Engineer: How does a nanobody grip a site where nonpolar side chains lie among charged ones, with helices on one side and acidic loop residues on the other? The target is a DUF982 domain-containing protein from Ciceribacter.

Target sequence: MEDHMNELHITWCKPVIIRLPSGLTRRFDGPYEAKDFLENEWPLRRGRHRDNASRQCEAALKRIGSAEIAREAFIAAAIEADCYDTGEIAAAA

Starting nanobody: QVQLVESGGGLVQPGGSLRLSCAASGFIESNFIHSWVRQAPGEGFEWVSSIFRSGITFDGDSAKGRFTTSRDDAKNTLYLQMSNLQPEDTGVYYCATGAFFRTITGLASWGQGTQVTVSS

The two are predicted to dock like this:
Amino acid sequence: MEDHMNELHITWCKPVIIRLPSGLTRRFDGPYEAKDFLENEWPLRRGRHRDNASRQCEAALKRIGSAEIAREAFIAAAIEADCYDTGEIAAAA
Amino acid sequence: QVQLVESGGGLVQPGGSLRLSCAASGFIESNFIHSWVRQAPGEGFEWVSSIFRSGITFDGDSAKGRFTTSRDDAKNTLYLQMSNLQPEDTGVYYCATGAFFRTITGLASWGQGTQVTVSS
């Protein structure tokens, strides 16, 4: 059986939305797309949260780690890179 | 749904320390994080720090090197250990949960706040 197809079916209960420095938003539904983005398109070359997110996403894809832990790690990496977007519109205070 | 109750505030001299607690009950979204936010008299809100369920923390500029955020999952309680407090740290400290923005706009639930006063 193709492990790649199984990895694509792992999804988070809630997506993670990234706002890139260009202002473009990207949506991530699971650890496969997140790991690919961390390794190939991440705006910061290295960072401790980026490295942890890559490890946790890989662990989730291999089903030896939690998908929710990977999601938190990916959010932490996005905060480290200053590109985390909750999807909520800012309200006037 | 979620209730957040802060405690541990009080009057302290400059250079002193305080430990704030935030007891949480009820349902919290799995993607939400917990934050400490403060408001000085007559000022707007300032984000202090945030902590994930995994224990990963992020600190605002005012907290770096002086404040430590932690959680105790068994008690469902968050803590803010503050050290070397100065008069500019005076204000009401709130525990809040929601999406993380280094502003207040992503915070969905707030406690009632606990007063911290740093004065000689």
């Amino acid at each position: 059986m193709e492990d790649h197809m199984n990895e694509l079916h792992i999804t988070w209960c809630k997506p993670v939305i990234i706002r890139l420095p260009s202002g473009l938003t990207r949506r991530f539904d699971g650890p496969y797309e997140a790991k690919d983005f961390l390794e190939n398109e991440w705006p910061l070359r290295r960072g401790r949260h980026r490295d942890n997110a890559s490890r946790q996403c890989e662990a989730a894809l291999k089903r030896i780690g939690s998908a929710e832990i990977a999601r938190e790690a990916f959010i932490a990496a996005a905060i480290e890179a200053d590109c985390y977007d909750t999807g909520e519109i800012a309200a006037a205070a | 749904q979620v209730q957040l109750v802060e405690s541990g505030g009080g009057l302290v001299q400059p250079g002193g320390s305080l430990r704030l607690s935030c007891a949480a009950s009820g349902f919290i979204e799995s993607n939400f994080i917990h934050s400490w936010v403060r408001q000085a008299p007559g000022e707007g809100f300032e984000w202090v720090s945030s902590i994930f369920r995994s224990g990963i923390t992020f600190d605002g500029d005012s907290a770096k090197g002086r404040f430590t955020t932690s959680r105790d999952d068994a008690k469902n309680t968050l803590y803010l250990q503050m050290s070397n407090l100065q008069p500019e740290d005076t204000g009401v400290y709130y525990c809040a949960t929601g999406a993380f923005f280094r502003t207040i706009t992503g915070l969905a639930s707030w406690g009632q706040g606990t007063q911290v006063t740093v004065s000689s």

Analyst: It has to cover the nonpolar patches without stranding polar groups. Every structure and binding effect here is computed, not measured, and may be mistaken. Numbering runs sequentially along each chain, not by an antibody scheme. Initially the binder's CDR2 loop lies against the helices, while CDR3 reaches the target's Asp82, Tyr84 and Thr86.

Engineer: Mutations are always in the binder. What about Ile56Pro + Phe58Trp? In CDR2, Ile56 rests on target Ala76, and Phe58 on His49, Ala76 and Ile79.

Analyst: That is expected to reduce affinity. No reliable pose emerges. Proline may strain the loop, or tryptophan may be too bulky.

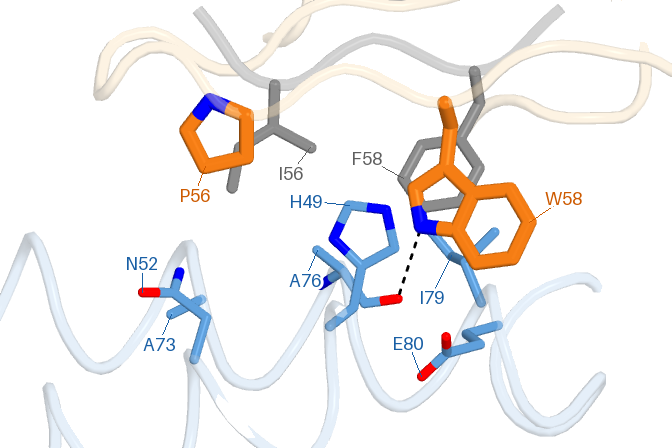
Ile56Pro + Phe58Trp near target His49, Ala76 and Ile79, with old side chains gray, new ones orange and target residues blue. In every panel, a dashed line is a polar contact in that particular model; a bond that most other predictions lack is treated as absent in the text.

Engineer: And Ile56Thr + Phe100Tyr? Besides Ile56 on Ala76, this changes CDR3's Phe100, which lies against target Tyr84.

Analyst: Again the prediction is reduced affinity, with the placement uncertain. Both mutations add hydroxyls at nonpolar contacts, which could be costly.

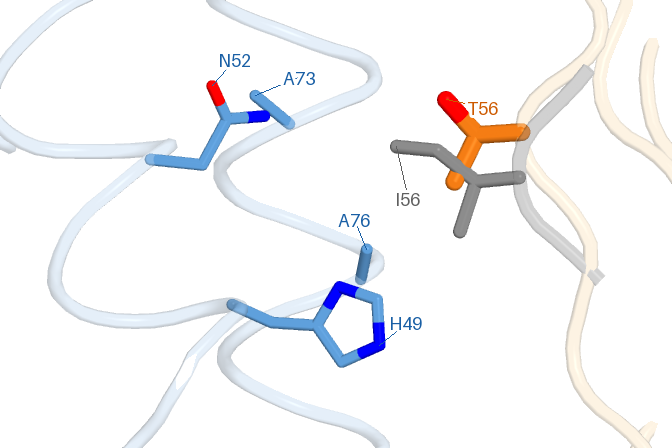
Ile56Thr near target Ala73 and Ala76.

Engineer: Glu29Arg + Ser54Asn? Glu29 in CDR1 has no consistent partner, while Ser54 hydrogen-bonds to target Glu72 through backbone and side chain.

Analyst: Affinity is expected to fall. Without a dependable pose, I can only suggest that asparagine fails to reproduce serine's bonding geometry.

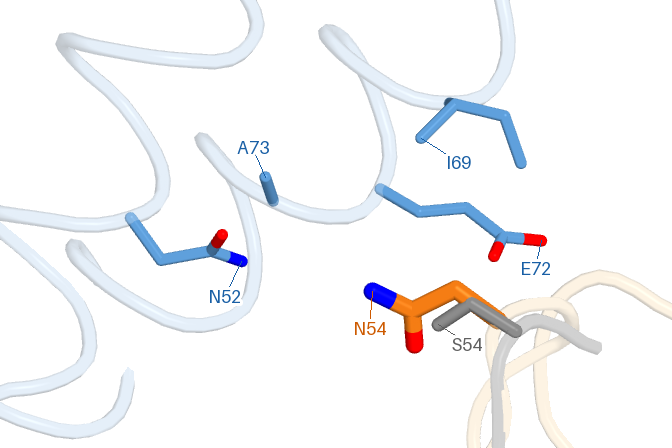
Ser54Asn, overlaid on the earlier pose, near target Ile69 and Glu72.

Engineer: Next is Asn31Trp + Phe52Tyr. Asn31 in CDR1 grazes target Lys14 and Arg71; Phe52 in CDR2 covers Glu72, Ile75 and Ala76.

Analyst: This candidate is expected to reduce affinity, and finds no settled position. Both side chains grow, so crowding is plausible.

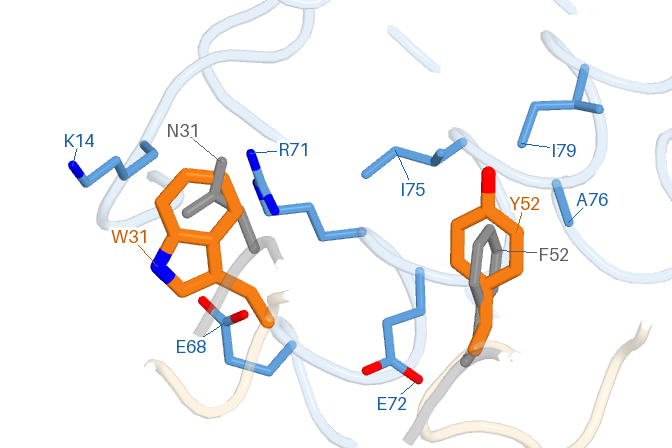
Asn31Trp + Phe52Tyr, overlaid on the earlier pose, near target Lys14, Arg71, Glu72 and Ile75.

Engineer: What of Ser54Glu + Phe100Leu, changing those partners of Glu72 and Tyr84?

Analyst: Expected affinity is about unchanged, though the pose differs. Glu54 has no lasting contact, perhaps repelled by Glu72, and Leu100 meets target Asp85. The starting design remains the running best.

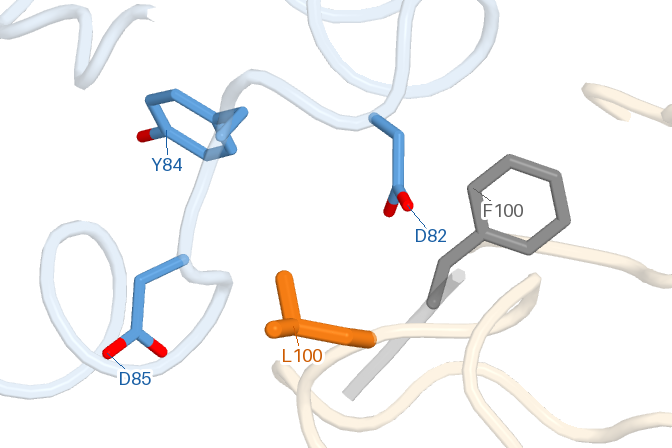
Phe100Leu near target Tyr84 and Asp85, with the old binder overlaid on the new pose.

Engineer: Arg53Pro + Phe101Lys? Arg53's backbone bonds to target Glu72, and Phe101 in CDR3 just brushes Thr86.

Analyst: The pair is expected to reduce affinity. No trustworthy pose is found, leaving the cause open, though proline could disturb that backbone bond.

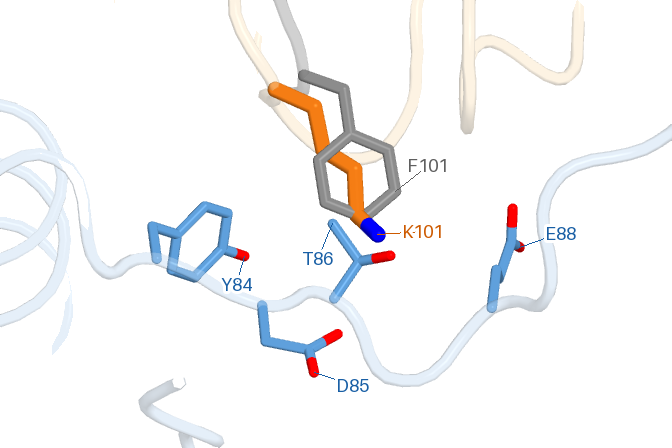
Phe101Lys, overlaid on the earlier pose, near target Thr86 and Glu88.

Engineer: Take Phe52Leu + Ser54Leu, replacing the ring over Glu72, Ile75 and Ala76 and the serine bonded to Glu72.

Analyst: This is expected to enhance affinity, and becomes the running best. The pose shifts: Leu52 sits on Glu72 and Ala76, while Leu54 packs against Ile69 and Glu72 and keeps its backbone bond. The backbones of binder Gly55 and Ile56 now bond to Glu72 too. Probably the loop cradles the glutamate better, with leucines covering nearby carbon surfaces, but neither mutation can claim sole credit.

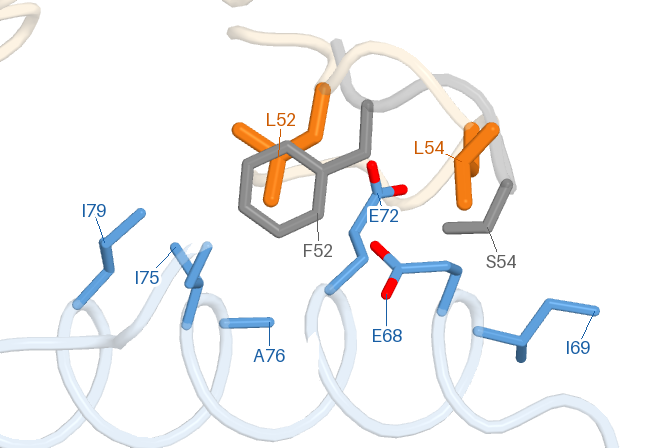
Phe52Leu + Ser54Leu near target Ile69, Glu72, Ile75 and Ala76.

Engineer: From there, Ile56Lys + Phe58His? Ile56 now packs against Glu72, Ala73 and Ala76, and Phe58 still against His49, Ala76 and Ile79.

Analyst: A large reduction in affinity is expected, with no credible pose. Polar replacements probably suit this alanine and isoleucine patch poorly.

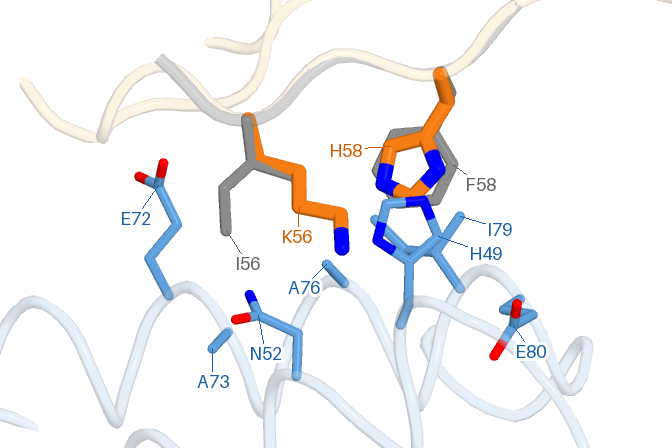
Ile56Lys + Phe58His, overlaid on the earlier pose, near target His49, Glu72, Ala76 and Ile79.

Engineer: How about Phe58Tyr + Phe100Leu? Phe58 has those same partners, and Phe100 now only skims target Thr86.

Analyst: It is expected to reduce affinity sharply. The placement is unresolved; tyrosine's hydroxyl may lack room, though Leu100 could contribute.

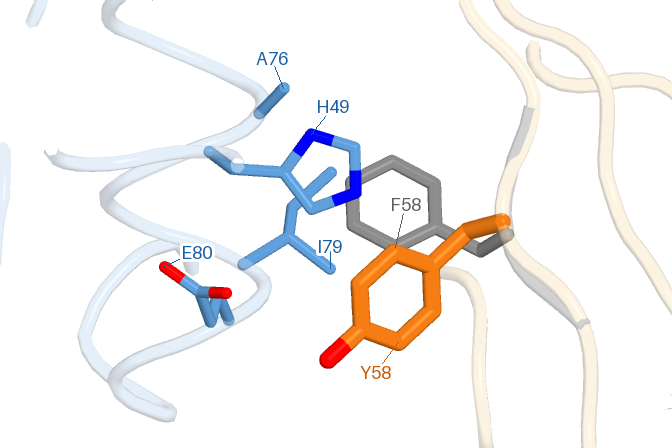
Phe58Tyr, overlaid on the earlier pose, near target His49, Ala76 and Ile79.

Engineer: Leu52Arg + Leu54Ile? Those leucines flank target Glu72, touching Ala76 and Ile69 respectively.

Analyst: Expected affinity drops steeply, and no firm pose remains. Arginine might look attractive beside a glutamate, but it could bury charge against Ala76, and isoleucine's branching near the backbone may distort the turn.

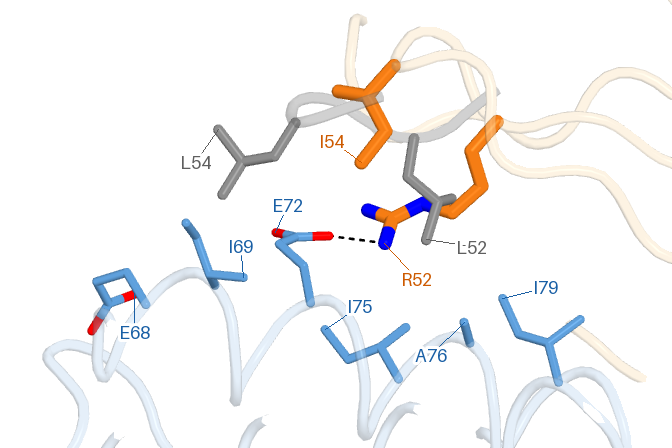
Leu52Arg + Leu54Ile near target Ile69, Glu72 and Ala76.

Engineer: Then Arg53Ile + Phe58Trp, altering a backbone partner of Glu72 and the ring on His49, Ala76 and Ile79?

Analyst: That is expected to reduce affinity greatly, again without a reliable pose. Both candidates with Trp58 lose ground, hinting at limited space, though neither isolates it.

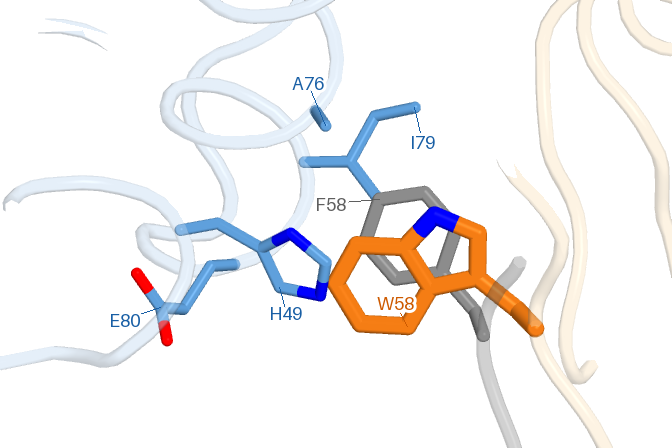
Phe58Trp near target His49, Ala76 and Ile79.

Engineer: And Arg53Pro + Phe58Leu, at the same positions with the same contacts?

Analyst: Affinity is expected to rise, making this the running best. Leu58 keeps all of phenylalanine's partners, while Pro53 merely grazes Glu72. Binder Phe100 regains Tyr84, and Ile56 leaves Ala76. A compact nonpolar side chain seems to suit position 58. Proline may stiffen the loop, but it also appeared in a losing pair, so any benefit depends on context.

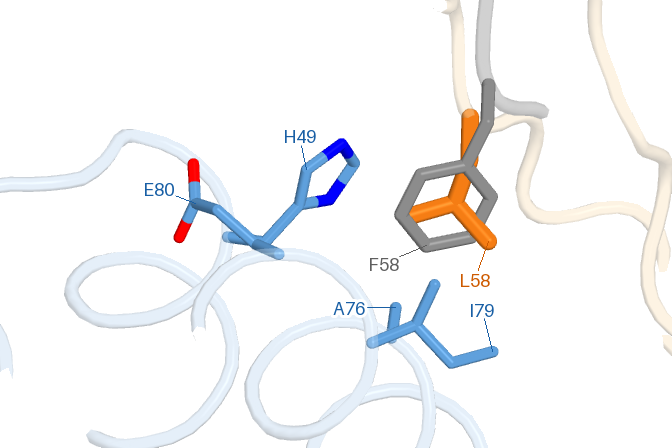
Phe58Leu near target His49, Ala76 and Ile79.

Engineer: What about Ile56Val + Arg102Tyr? Ile56 packs on Glu72 and Ala73 and bonds to Glu72 through its backbone; Arg102 in CDR3 hydrogen-bonds to the backbone of target Ile79.

Analyst: Here affinity is expected to be much reduced. In a shifted pose, Val56 keeps those contacts and Tyr102 lies on Tyr84 and Thr86. Binder Asp59 gains a backbone bond to His49, but Leu52 loses Ala76. Giving up arginine's bond and its charge near acidic residues may matter, as may the looser helix packing.

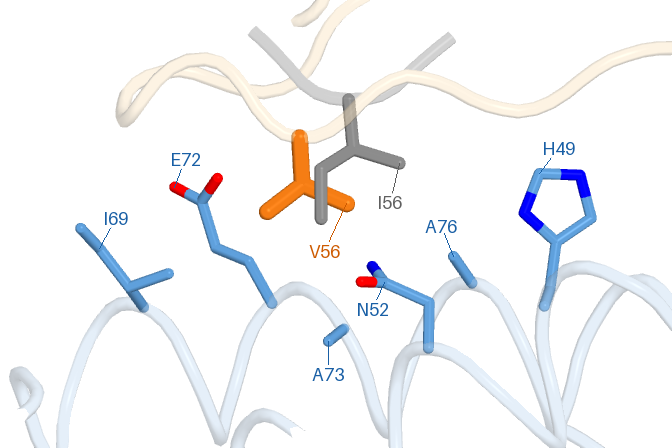
Ile56Val near target Glu72, Ala73 and Ala76.

Engineer: Phe100Ile + Phe101Lys? Phe100 currently touches target Tyr84 and Thr86, and Phe101 touches Ile79.

Analyst: Together they are expected to enhance affinity, and are carried forward in the running best. The pose shifts, with Ile100 on Tyr84 and Lys101 barely reaching Thr86 and Glu88. Positive charge may suit that acidic stretch, but the contacts don't really explain the gain, and Lys101 was earlier part of a losing pair.

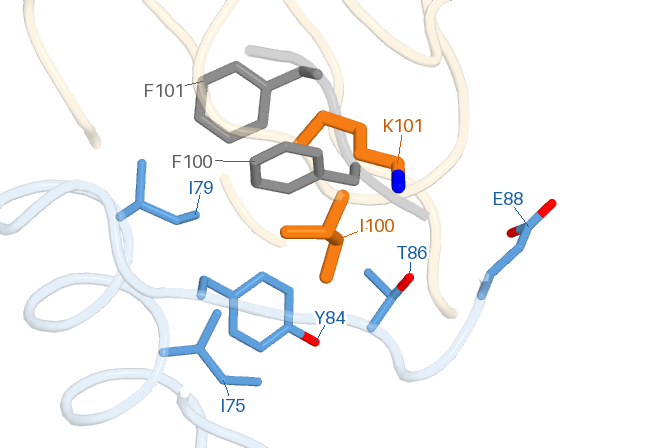
Phe100Ile + Phe101Lys near target Ile79, Tyr84, Thr86 and Glu88.

Engineer: Next, Ile56Tyr + Ile100Val. Ile56 still holds Glu72 and Ala73, and Ile100 holds Tyr84.

Analyst: The expectation is a large loss of affinity. Tyr56 keeps its backbone bond, packs broadly and adds hydrogen bonds to target His49 and Asn52. But the pose moves: binder Thr57 loses its backbone bond to His49, Asp59 loses its salt bridge with Arg48, and Val100 only brushes Ile79. The new contacts apparently cost more valuable ones.

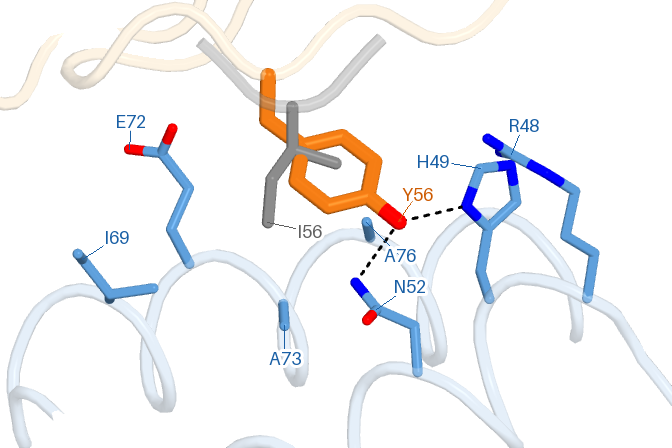
Ile56Tyr near target Arg48, His49, Asn52 and Glu72.

Engineer: Glu29Leu + Ala99Leu? Neither Glu29 in CDR1 nor Ala99 in CDR3 has a stable target contact now.

Analyst: Affinity is expected to stay much the same, so the running best stands. Leu29 remains unengaged. As the pose shifts, Leu99 reaches Ile79, Leu52 reaches Ile75, and Lys101 forms a salt bridge with Asp82. Yet Thr57, Asp59 and Ile100 lose their holds on His49, Arg48 and Tyr84. Gains and losses seem to cancel.

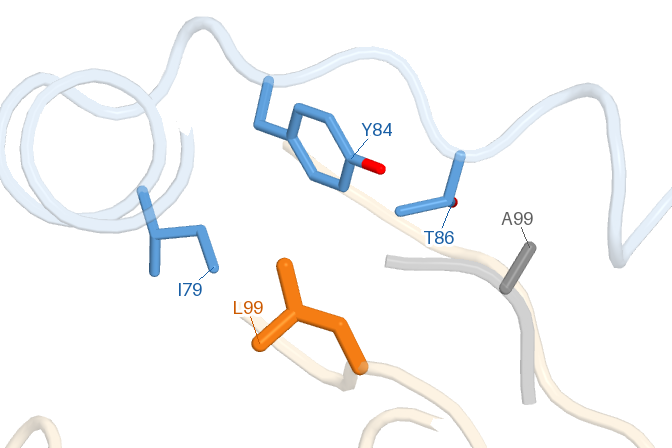
Ala99Leu near target Ile79, Tyr84 and Thr86, with the old binder overlaid on the new pose.

Engineer: And Ile56Thr + Thr57Val? In CDR2, Ile56 sits on Glu72 and Ala73, and Thr57's backbone bonds to His49.

Analyst: These are expected to reduce affinity. Thr56 adds a hydrogen bond to Glu72 but no longer packs against Ala73, and Val57 scarcely touches His49. The added bond probably cannot repay those losses.

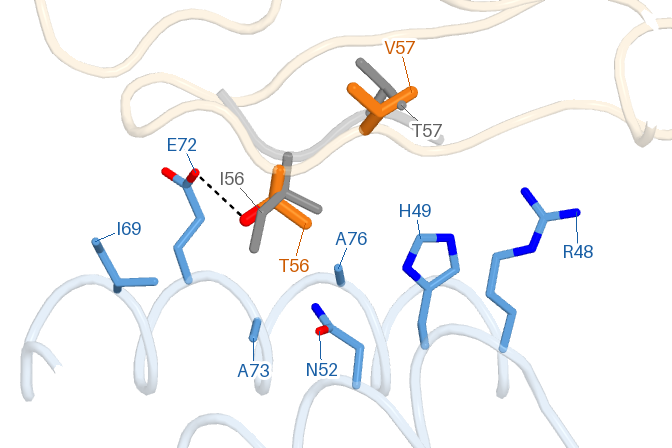
Ile56Thr + Thr57Val near target His49, Glu72 and Ala73.

Engineer: Which design comes out best overall?

Analyst: The one carrying Phe52Leu + Arg53Pro + Ser54Leu + Phe58Leu + Phe100Ile + Phe101Lys. Its expected affinity is far above the starting design's, although its modelled interface is only moderately certain.

Final sequence: QVQLVESGGGLVQPGGSLRLSCAASGFIESNFIHSWVRQAPGEGFEWVSSILPLGITLDGDSAKGRFTTSRDDAKNTLYLQMSNLQPEDTGVYYCATGAIKRTITGLASWGQGTQVTVSS

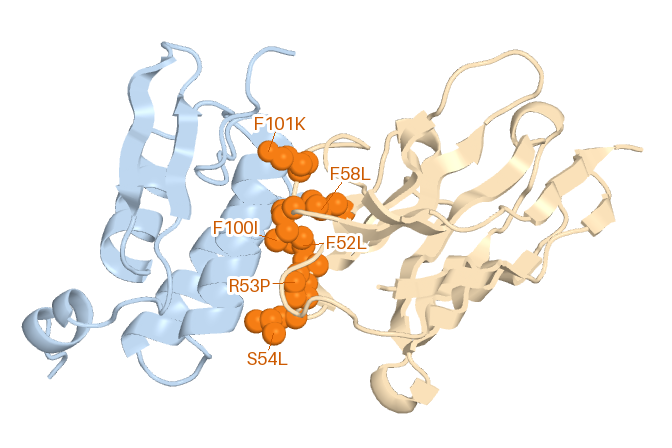
The whole final complex, with the target pale blue, the binder pale orange and the mutated side chains as orange spheres.

Engineer: So what does this target want from a binder?

Analyst: The predictions favor a CDR2 that holds target Glu72 through the backbones of binder residues 54 to 56, surrounded by medium-sized aliphatic side chains. That means Leu52 on Ala76, Leu54 on Glu68 and Ile69, Ile56 on Ala73, and Leu58 on His49, Ala76 and Ile79. They also favor keeping Thr57's backbone bond to His49 and an acidic residue at 59 opposite Arg48. In CDR3, they favor a nonpolar Ile100 against Tyr84 and, more tentatively, basic residues at 101 and 102 near the acidic loop.

They disfavor tyrosine or arginine at 52, larger or more polar rings at 58, replacing Ile56, and new contacts that displace existing anchors. Since every mutation comes with a partner, each single-position preference remains an inference.